# Reshaping a nanobody's interface with an ester cyclase

The target, an ester cyclase from Pseudomonadota: MFKKPLLVFIIGLALSAGCSQDLAEVNKQTVRQMIAAINERDFEALDRLVAADVHRYSAATPGVTVENLEQFKAYLRQDLAAVPDASQEIKHLLGEDDLVAVHARYRGTQKGHFGPFPPTDKPLDIPFIAVLRLEQGKIAEMWVEWDNLNALTQLGHSPR

The starting nanobody: QVQLQESGGGLVQAGGSLRLSCAASGRTFSDYHMGWFRQAPGKEREFVATVSSSGGRTVYADFVKGRFTLSRDNAKNMVYLQMNSLKPEDTAVYYCGAQVAIGDYPHRDYADYWGQGTQVTVSS

Predicted starting complex, target first:
């Protein structure tokens, strides 16, 4: 009664592999749309792109907590208060399964405070790396890293 | 969302004192850094003071020079700005502001939510 042909099993495996490739391309597009929305200051668009319980992790922002979409939008607004002309340019974008890896360029001018660091009116031009995990078509987790020594040096701040 | 209502503004002579209050309602007050900003006629809104959600860190604008004291009462959902040694240049509409706490440092350049403001007028 359990004499199903091996061919049926092989067909099922092939369909699984094809879905994985389609998922990675869809996920890459979602990440492109999120970065575009941030560049356009369209934070309402983030409701469609980012999970309500999103988590952002970064060693570059010690003590910063982002565990939901409201906090993520607050983080973005606080960044824009310091660097109102901030823009992000994707340099490389890779997708595999539910993960997307981003290499991007962040540019802007420090017009506001970065925590204890007063405004300098100096340009900031730094690369950053992020890995993002998507779930049910939305960004659910992100790990974002950059070199703060480089950033502070460009701005003329001393890390002390 | 949080809703903010200022009170305590008015007319005072130079050298006098006022105490501004800000009542918060809605979402959990302890989730916010709280601050005061002011806007004089024809000028942009400027930072006055902010206090962290825990109350452990307070930041003042340089022009305050010890004349103002910011405090918060998380049990009553209240923020207070005691303003002493007032000068005519302190004349402005004073706004209570709340910002979503995502770190240890209150951001001094903006808030996520604003009150309607209270007028402070210091006569010479």
């Amino acid at each position: 009664m359990f004499k199903k042909p091996l061919l049926v099993f092989i067909i099922g495996l092939a369909l699984s592999a094809g879905c994985s490739q389609d998922l990675a391309e869809v996920n890459k597009q979602t990440v492109r749309q999120m970065i575009a929305a941030i560049n356009e200051r369209d934070f309402e668009a983030l409701d469609r792109l980012v999970a309500a319980d999103v988590h952002r992790y970064s060693a570059a922002t010690p003590g910063v907590t982002v565990e939901n979409l409201e906090q993520f939008k607050a983080y973005l607004r606080q960044d824009l208060a310091a660097v109102p002309d901030a823009s992000q340019e994707i340099k490389h974008l890779l997708g595999e399964d539910d993960l997307v890896a981003v290499h991007a360029r962040y540019r802007g001018t420090q017009k506001g405070h970065f925590g204890p660091f007063p405004p300098t009116d100096k340009p900031l031009d730094i690369p950053f790396i992020a890995v993002l995990r998507l779930e049910q078509g939305k960004i659910a987790e992100m790990w974002v890293e950059w070199d703060n020594l480089n950033a502070l040096t460009q701005l003329g701040h001393s890390p002390r | 969302q949080v809703q903010l209502q200022e009170s305590g503004g008015g007319l005072v002579q130079a050298g006098g004192s006022l105490r501004l209050s800000c009542a918060a309602s809605g979402r959990t007050f302890s989730d916010y850094h709280m601050g005061w900003f002011r806007q004089a006629p024809g000028k942009e809104r400027e930072f006055v003071a902010t206090v962290s959600s825990s109350g452990g860190r307070t930041v003042y604008a340089d022009f305050v020079k010890g004349r103002f004291t910011l405090s918060r009462d998380n049990a009553k959902n209240m923020v207070y700005l005691q303003m002493n040694s007032l000068k005519p240049e302190d004349t402005a509409v004073y706004y209570c502001g709340a910002q979503v706490a995502i770190g240890d440092y209150p951001h001094r350049d903006y808030a996520d939510y604003w009150g309607q403001g209270t007028q402070v007028t210091v006569s010479s």

The site is a helical stretch of the target from Glu70 to Ala82, flanked by loops at Gly63–Thr65 and Gly112–Pro116. The nanobody meets it mainly through CDR3, while its CDR1 Arg27 forms a salt bridge with target Glu70. Numbering is sequential along each chain, not an antibody scheme. Substituted residues are always the nanobody's, and the partners they touch are the target's.

All structures and binding outcomes here are computed, and none has been checked by experiment. Each design is made from, and compared with, the current lead, initially the starting nanobody.

## 1. Asp104→Tyr + Asp109→Gly

Asp104 grazes Gly63, while Asp109 rests on Gly112 and hydrogen-bonds to the side chain and backbone of His113. Computed binding goes down sharply, and no reliable pose emerges. Glycine cannot make aspartate's side-chain bonds, a plausible cause, though the bulky tyrosine may contribute.

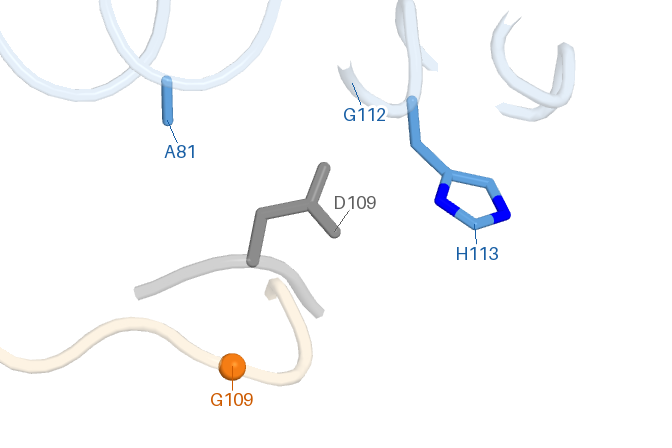
Asp109→Gly beside target Ala81, Gly112 and His113, with the old side chain gray, the new one orange and target residues blue. These views use one predicted model apiece and draw its polar contacts as dashes; some don't hold up in repeat predictions, and the text doesn't count them.

## 2. Val100→Ile + Tyr105→Arg

Val100 sits against Glu70, Gln71 and Ala74, its backbone bonded to Gln78; Tyr105 covers Gly115 and Pro116. The calculation strongly disfavors the pair and cannot place the nanobody with confidence. Charged arginine seems a poor match for a glycine–proline surface, but either substitution could be responsible.

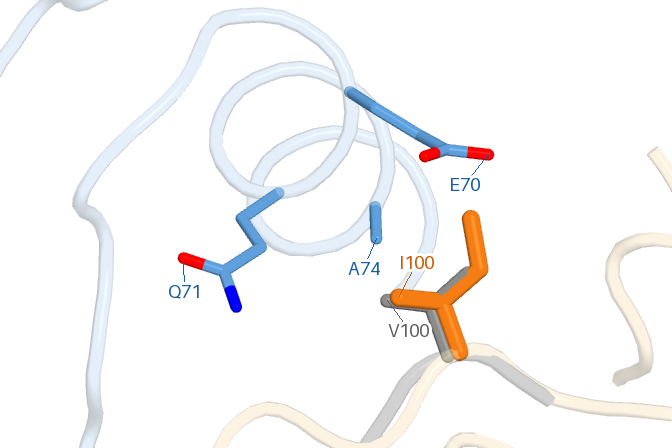
Val100→Ile with target Glu70, Gln71 and Ala74.

## 3. Val100→Ile + Gly103→Glu

The same Val100 substitution now accompanies one at Gly103, which only brushes Gly63 and Val64. Computed binding goes up, making this the current lead. Ile100 keeps Glu70 and Ala74, and Glu103 lies against Val64, probably adding surface that glycine cannot offer. Since Ile100 is tolerated here, Arg105 becomes the likelier problem in design 2.

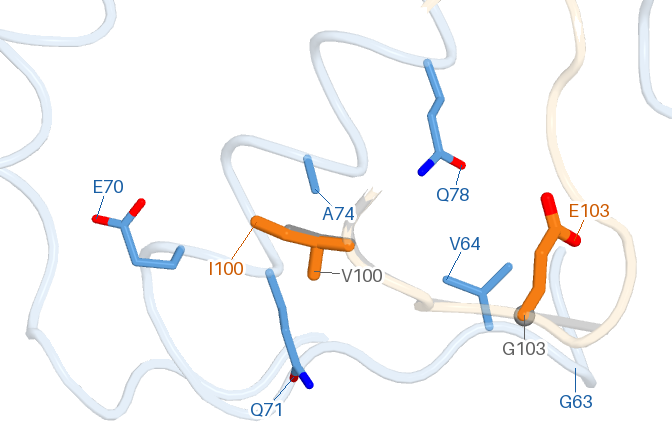
Val100→Ile + Gly103→Glu near target Val64, Glu70 and Ala74.

## 4. Ile102→Pro + Asp112→Glu

Ile102 nestles among Val64, Gln71, Ala74, Tyr75 and Gln78 and pairs backbone to backbone with Thr65. Asp112 makes a salt bridge with Arg77. The predicted effect is strongly negative, leaving no trustworthy pose. Glutamate preserves the charge, so I suspect proline, which lacks an amide hydrogen and constrains the backbone.

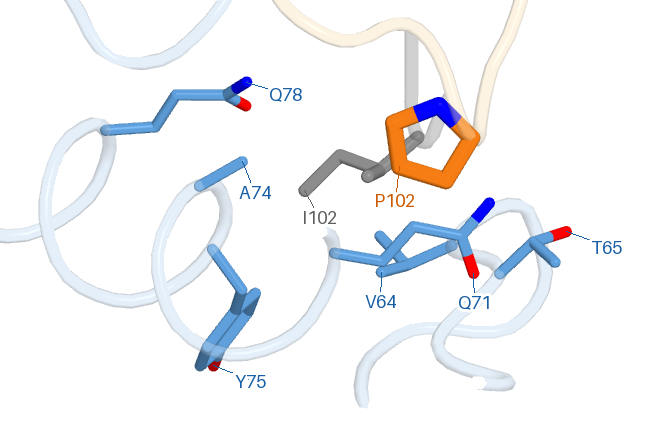
Ile102→Pro laid onto the earlier pose, with target Val64, Thr65 and Tyr75.

## 5. Glu103→Asp + Arg108→Ser

Glu103 leans on Val64, and Arg108 on His113. This design ranks lower. The shorter Asp103 only skims the target, Ser108 finds no lasting partner, and the nanobody's Asp109 loses both bonds to His113. Arginine may help hold its neighbor in position.

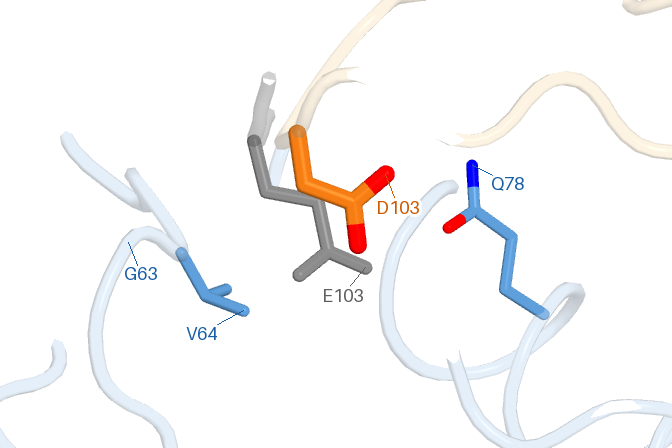
Glu103→Asp near target Gly63, Val64 and Gln78.

## 6. Tyr105→Asn + Tyr110→Trp

Tyr105 lies over Gly115 and Pro116; Tyr110 contacts Arg77, Gln78 and Ala81 and hydrogen-bonds to Gln78. The substitutions are predicted to destabilize the complex. Asn105 has no stable contact, and Trp110 keeps only the packing on Gln78 and Ala81. Target Gln78 gains a bond from Glu103 but loses contact with Ile102. Uncovering Pro116 is one likely cost.

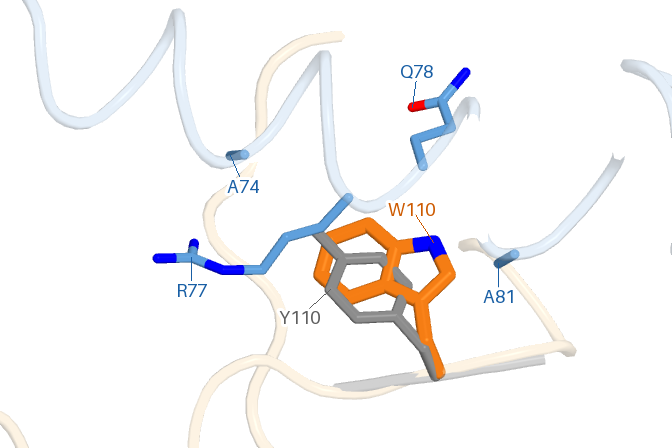
Tyr110→Trp against target Arg77, Gln78 and Ala81.

## 7. His107→Asn + Tyr110→Thr

His107 touches Gln78 and Ala81 and bonds to the backbones of Gln78 and His113. Tyr110 spans Arg77, Gln78 and Ala81. The calculation favors this pair, which becomes the current lead. Asn107 retains only Gln78, Thr110 holds Gln78 and Ala81, and the nanobody's Asp112 now reaches Ala74. Smaller side chains may let the loop settle against the helix, though the contacts alone hardly explain the gain.

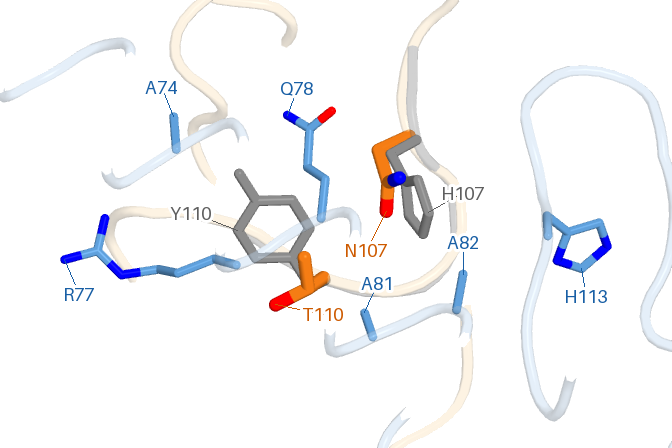
His107→Asn + Tyr110→Thr with target Gln78, Ala81 and His113.

## 8. Asp109→Val + Thr110→Leu

Asp109 contacts Ala81 and Gly112 and bonds to His113, while Thr110 rests on Gln78 and Ala81. Computed binding drops steeply. Val109 merely grazes Ala81, Leu110 trades Gln78 for Arg77, and Asp112 leaves Ala74. Losing the polar attachment to His113 is probably much of the penalty.

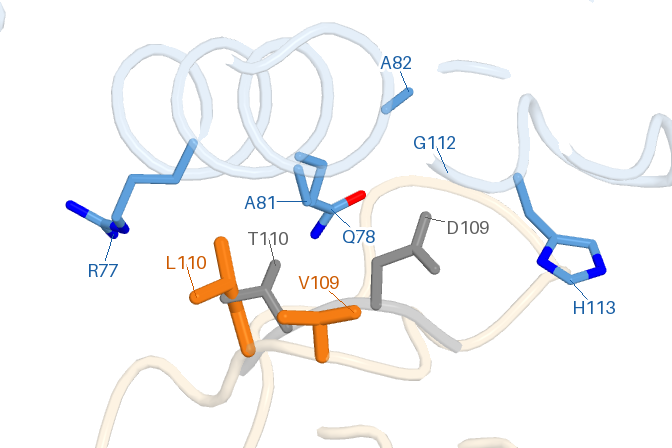
Asp109→Val + Thr110→Leu near target Arg77, Ala81 and His113.

## 9. Ile100→Leu + Ile102→Phe

Ile100 meets Glu70, Gln71 and Ala74; Ile102 pairs with Thr65 and fits beside Tyr75. The design ranks far lower, with no dependable pose. Both replacements are hydrophobic but lack β-branching, and phenylalanine is larger, suggesting that shape matters here.

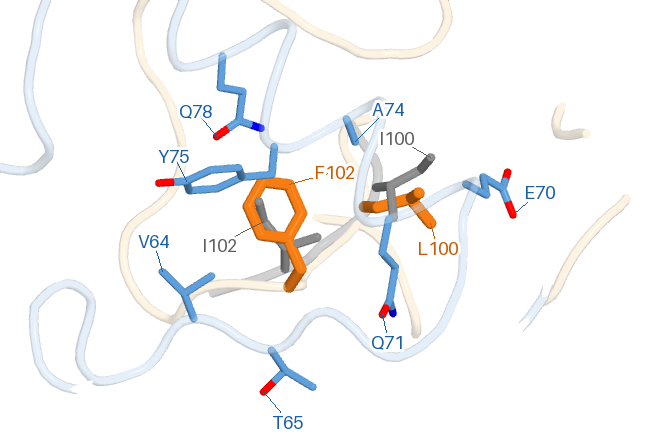
Ile100→Leu + Ile102→Phe among target Thr65, Gln71, Ala74 and Tyr75.

## 10. Tyr32→Glu + Tyr105→His

Tyr32, in CDR1, makes glancing contact with Glu70, and Tyr105 covers Gly115 and Pro116. A large destabilization is predicted, and the placement becomes uncertain. Glu32 could repel target Glu70, while histidine may be too polar for the proline patch; the two cannot be separated.

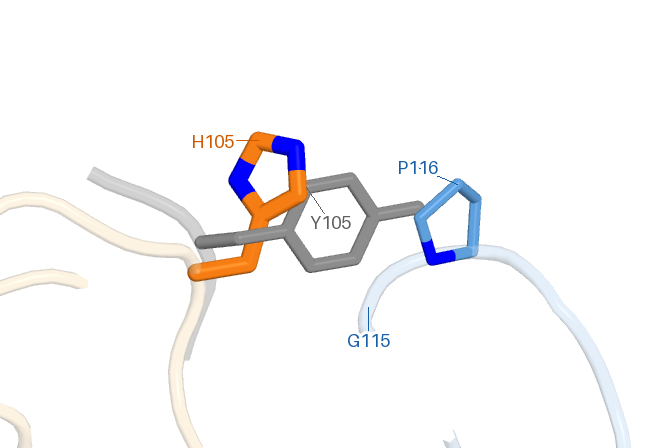
Tyr105→His laid onto the earlier pose, beside target Gly115 and Pro116.

## 11. Asn107→Leu + Tyr113→Leu

Asn107 touches Gln78, and the nanobody's Tyr113 hydrogen-bonds to Glu70. The pair is heavily disfavored by the calculation. Leu107 still meets Gln78, but Leu113 has no persistent partner. Although Ile100 gains a backbone bond to Gln78, Thr110 loses Gln78 and Asp112 loses Ala74. The missing hydroxyl and a shifted loop may both count.

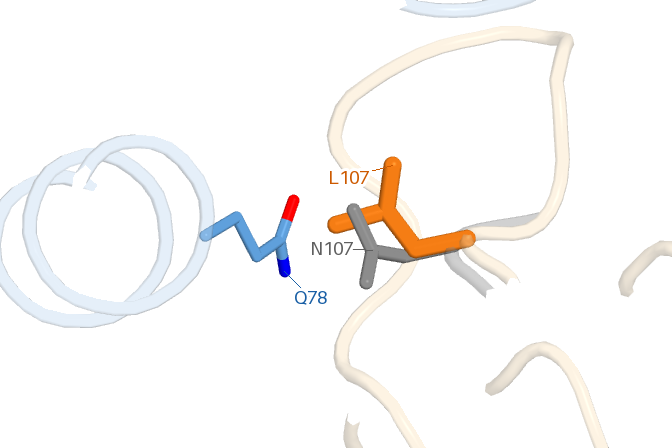
Asn107→Leu beside target Gln78.

## 12. Ile102→Trp + Tyr105→Leu

Ile102 lies between Thr65 and the helix, and Tyr105 on Gly115 and Pro116. Computed binding falls a long way, without a credible pose. Tryptophan is plausibly too big for isoleucine's niche, though this design cannot clear leucine.

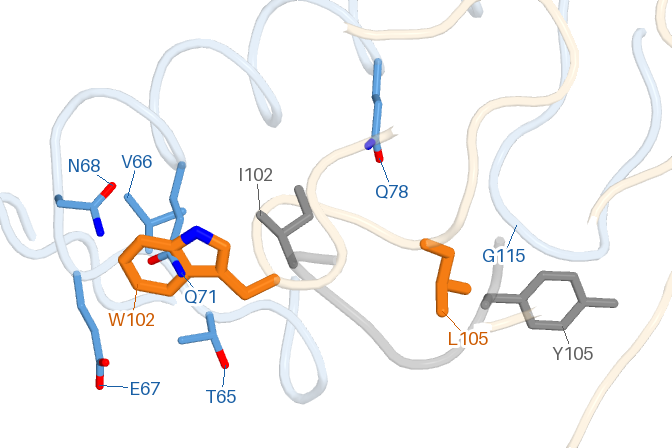
Ile102→Trp + Tyr105→Leu laid onto the earlier pose, near target Thr65, Gln71, Gln78 and Gly115.

## 13. Ile100→Val + Tyr105→Leu

Ile100 contacts Glu70, Gln71 and Ala74, and Tyr105 again covers Gly115 and Pro116. The predicted effect is positive, and this becomes the current lead. Both new residues keep the same partners, so the contacts do not reveal which helps. Nonpolar leucine plausibly suits the proline surface, and its tolerance here points to Trp102 in design 12.

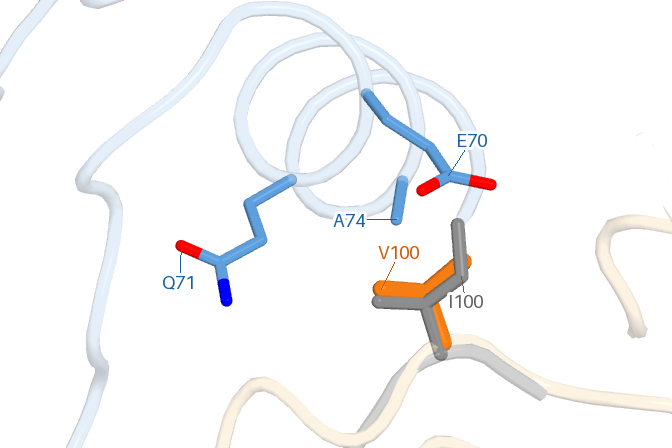
Ile100→Val with target Glu70, Gln71 and Ala74.

## 14. Glu103→Asp + Asp109→Val

Glu103 rests on Val64; Asp109 touches Gly112 and bonds to His113. This combination ranks much lower and yields no convincing pose. Each substitution has already appeared in a disfavored design, and together they probably loosen the hold on both target loops.

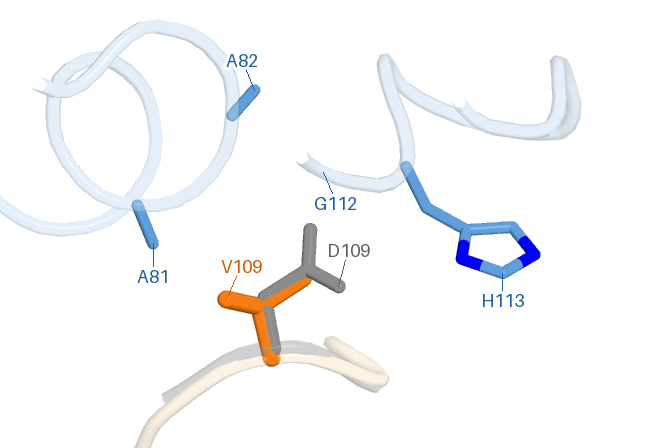
Asp109→Val near target Ala81, Gly112 and His113.

## 15. Asn107→Thr + Tyr113→Lys

Asn107 lies against Gln78, and Tyr113 bonds to Glu70. Computed binding goes down. Thr107 keeps Gln78 and Asp109 picks up Ala81, but Lys113 forms no lasting contact despite the nearby acid. An opposite charge apparently cannot replace a well-placed hydroxyl.

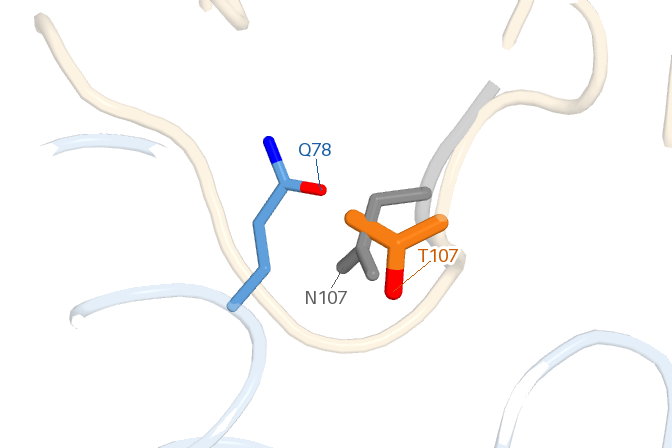
Asn107→Thr beside target Gln78.

## 16. Glu103→Lys + Tyr113→Trp

Glu103 contacts Val64, while Tyr113 supplies its bond to Glu70. The calculation disfavors the design. Lys103 still reaches Val64, but Trp113 only brushes Glu70. Arg108 gains a bond to target His113, and Leu105 loses Gly115. The lost tyrosine bond is again a suspect, as is the charge reversal.

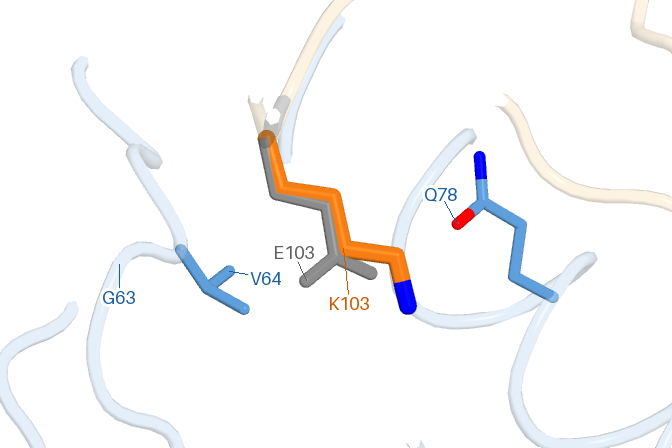
Glu103→Lys near target Gly63, Val64 and Gln78.

## What this target wants

The best overall is design 13: QVQLQESGGGLVQAGGSLRLSCAASGRTFSDYHMGWFRQAPGKEREFVATVSSSGGRTVYADFVKGRFTLSRDNAKNMVYLQMNSLKPEDTAVYYCGAQVAIEDLPNRDTADYWGQGTQVTVSS

It carries Gly103→Glu + Tyr105→Leu + His107→Asn + Tyr110→Thr, with valine restored at 100. It ranks far above the start, and its modelled interface is confident.

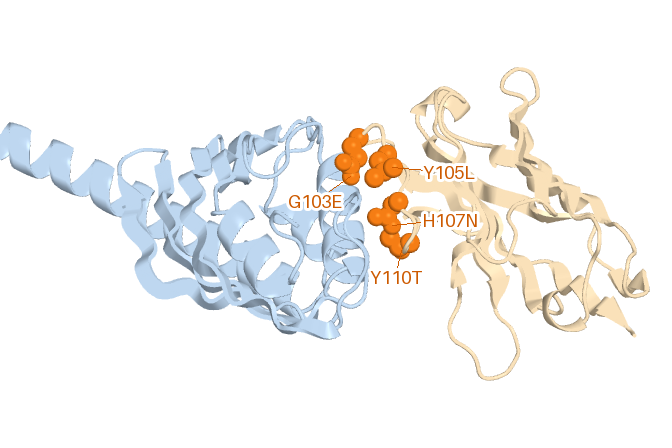
The final complex, target pale blue and nanobody pale orange, with side chains that differ from the start as orange spheres.

Since substitutions came in pairs, individual preferences are inferences. The predictions favor compact β-branched residues against the target helix: valine or isoleucine at nanobody position 100, and isoleucine at 102, whose backbone pairs with target Thr65. They favor Glu103 reaching target Val64, leucine or tyrosine at 105 over target Pro116, and the modest Asn107 and Thr110 beside target Gln78.

The favored designs also keep their polar attachments: Asp109, with Arg108 alongside, to target His113; Tyr113 and Arg27 to target Glu70; and Asp112 to target Arg77. The calculations argue against proline or aromatics at 102, arginine, asparagine or histidine at 105, tryptophan or leucine at 110, and giving up the hydrogen bonds of Asp109 or Tyr113.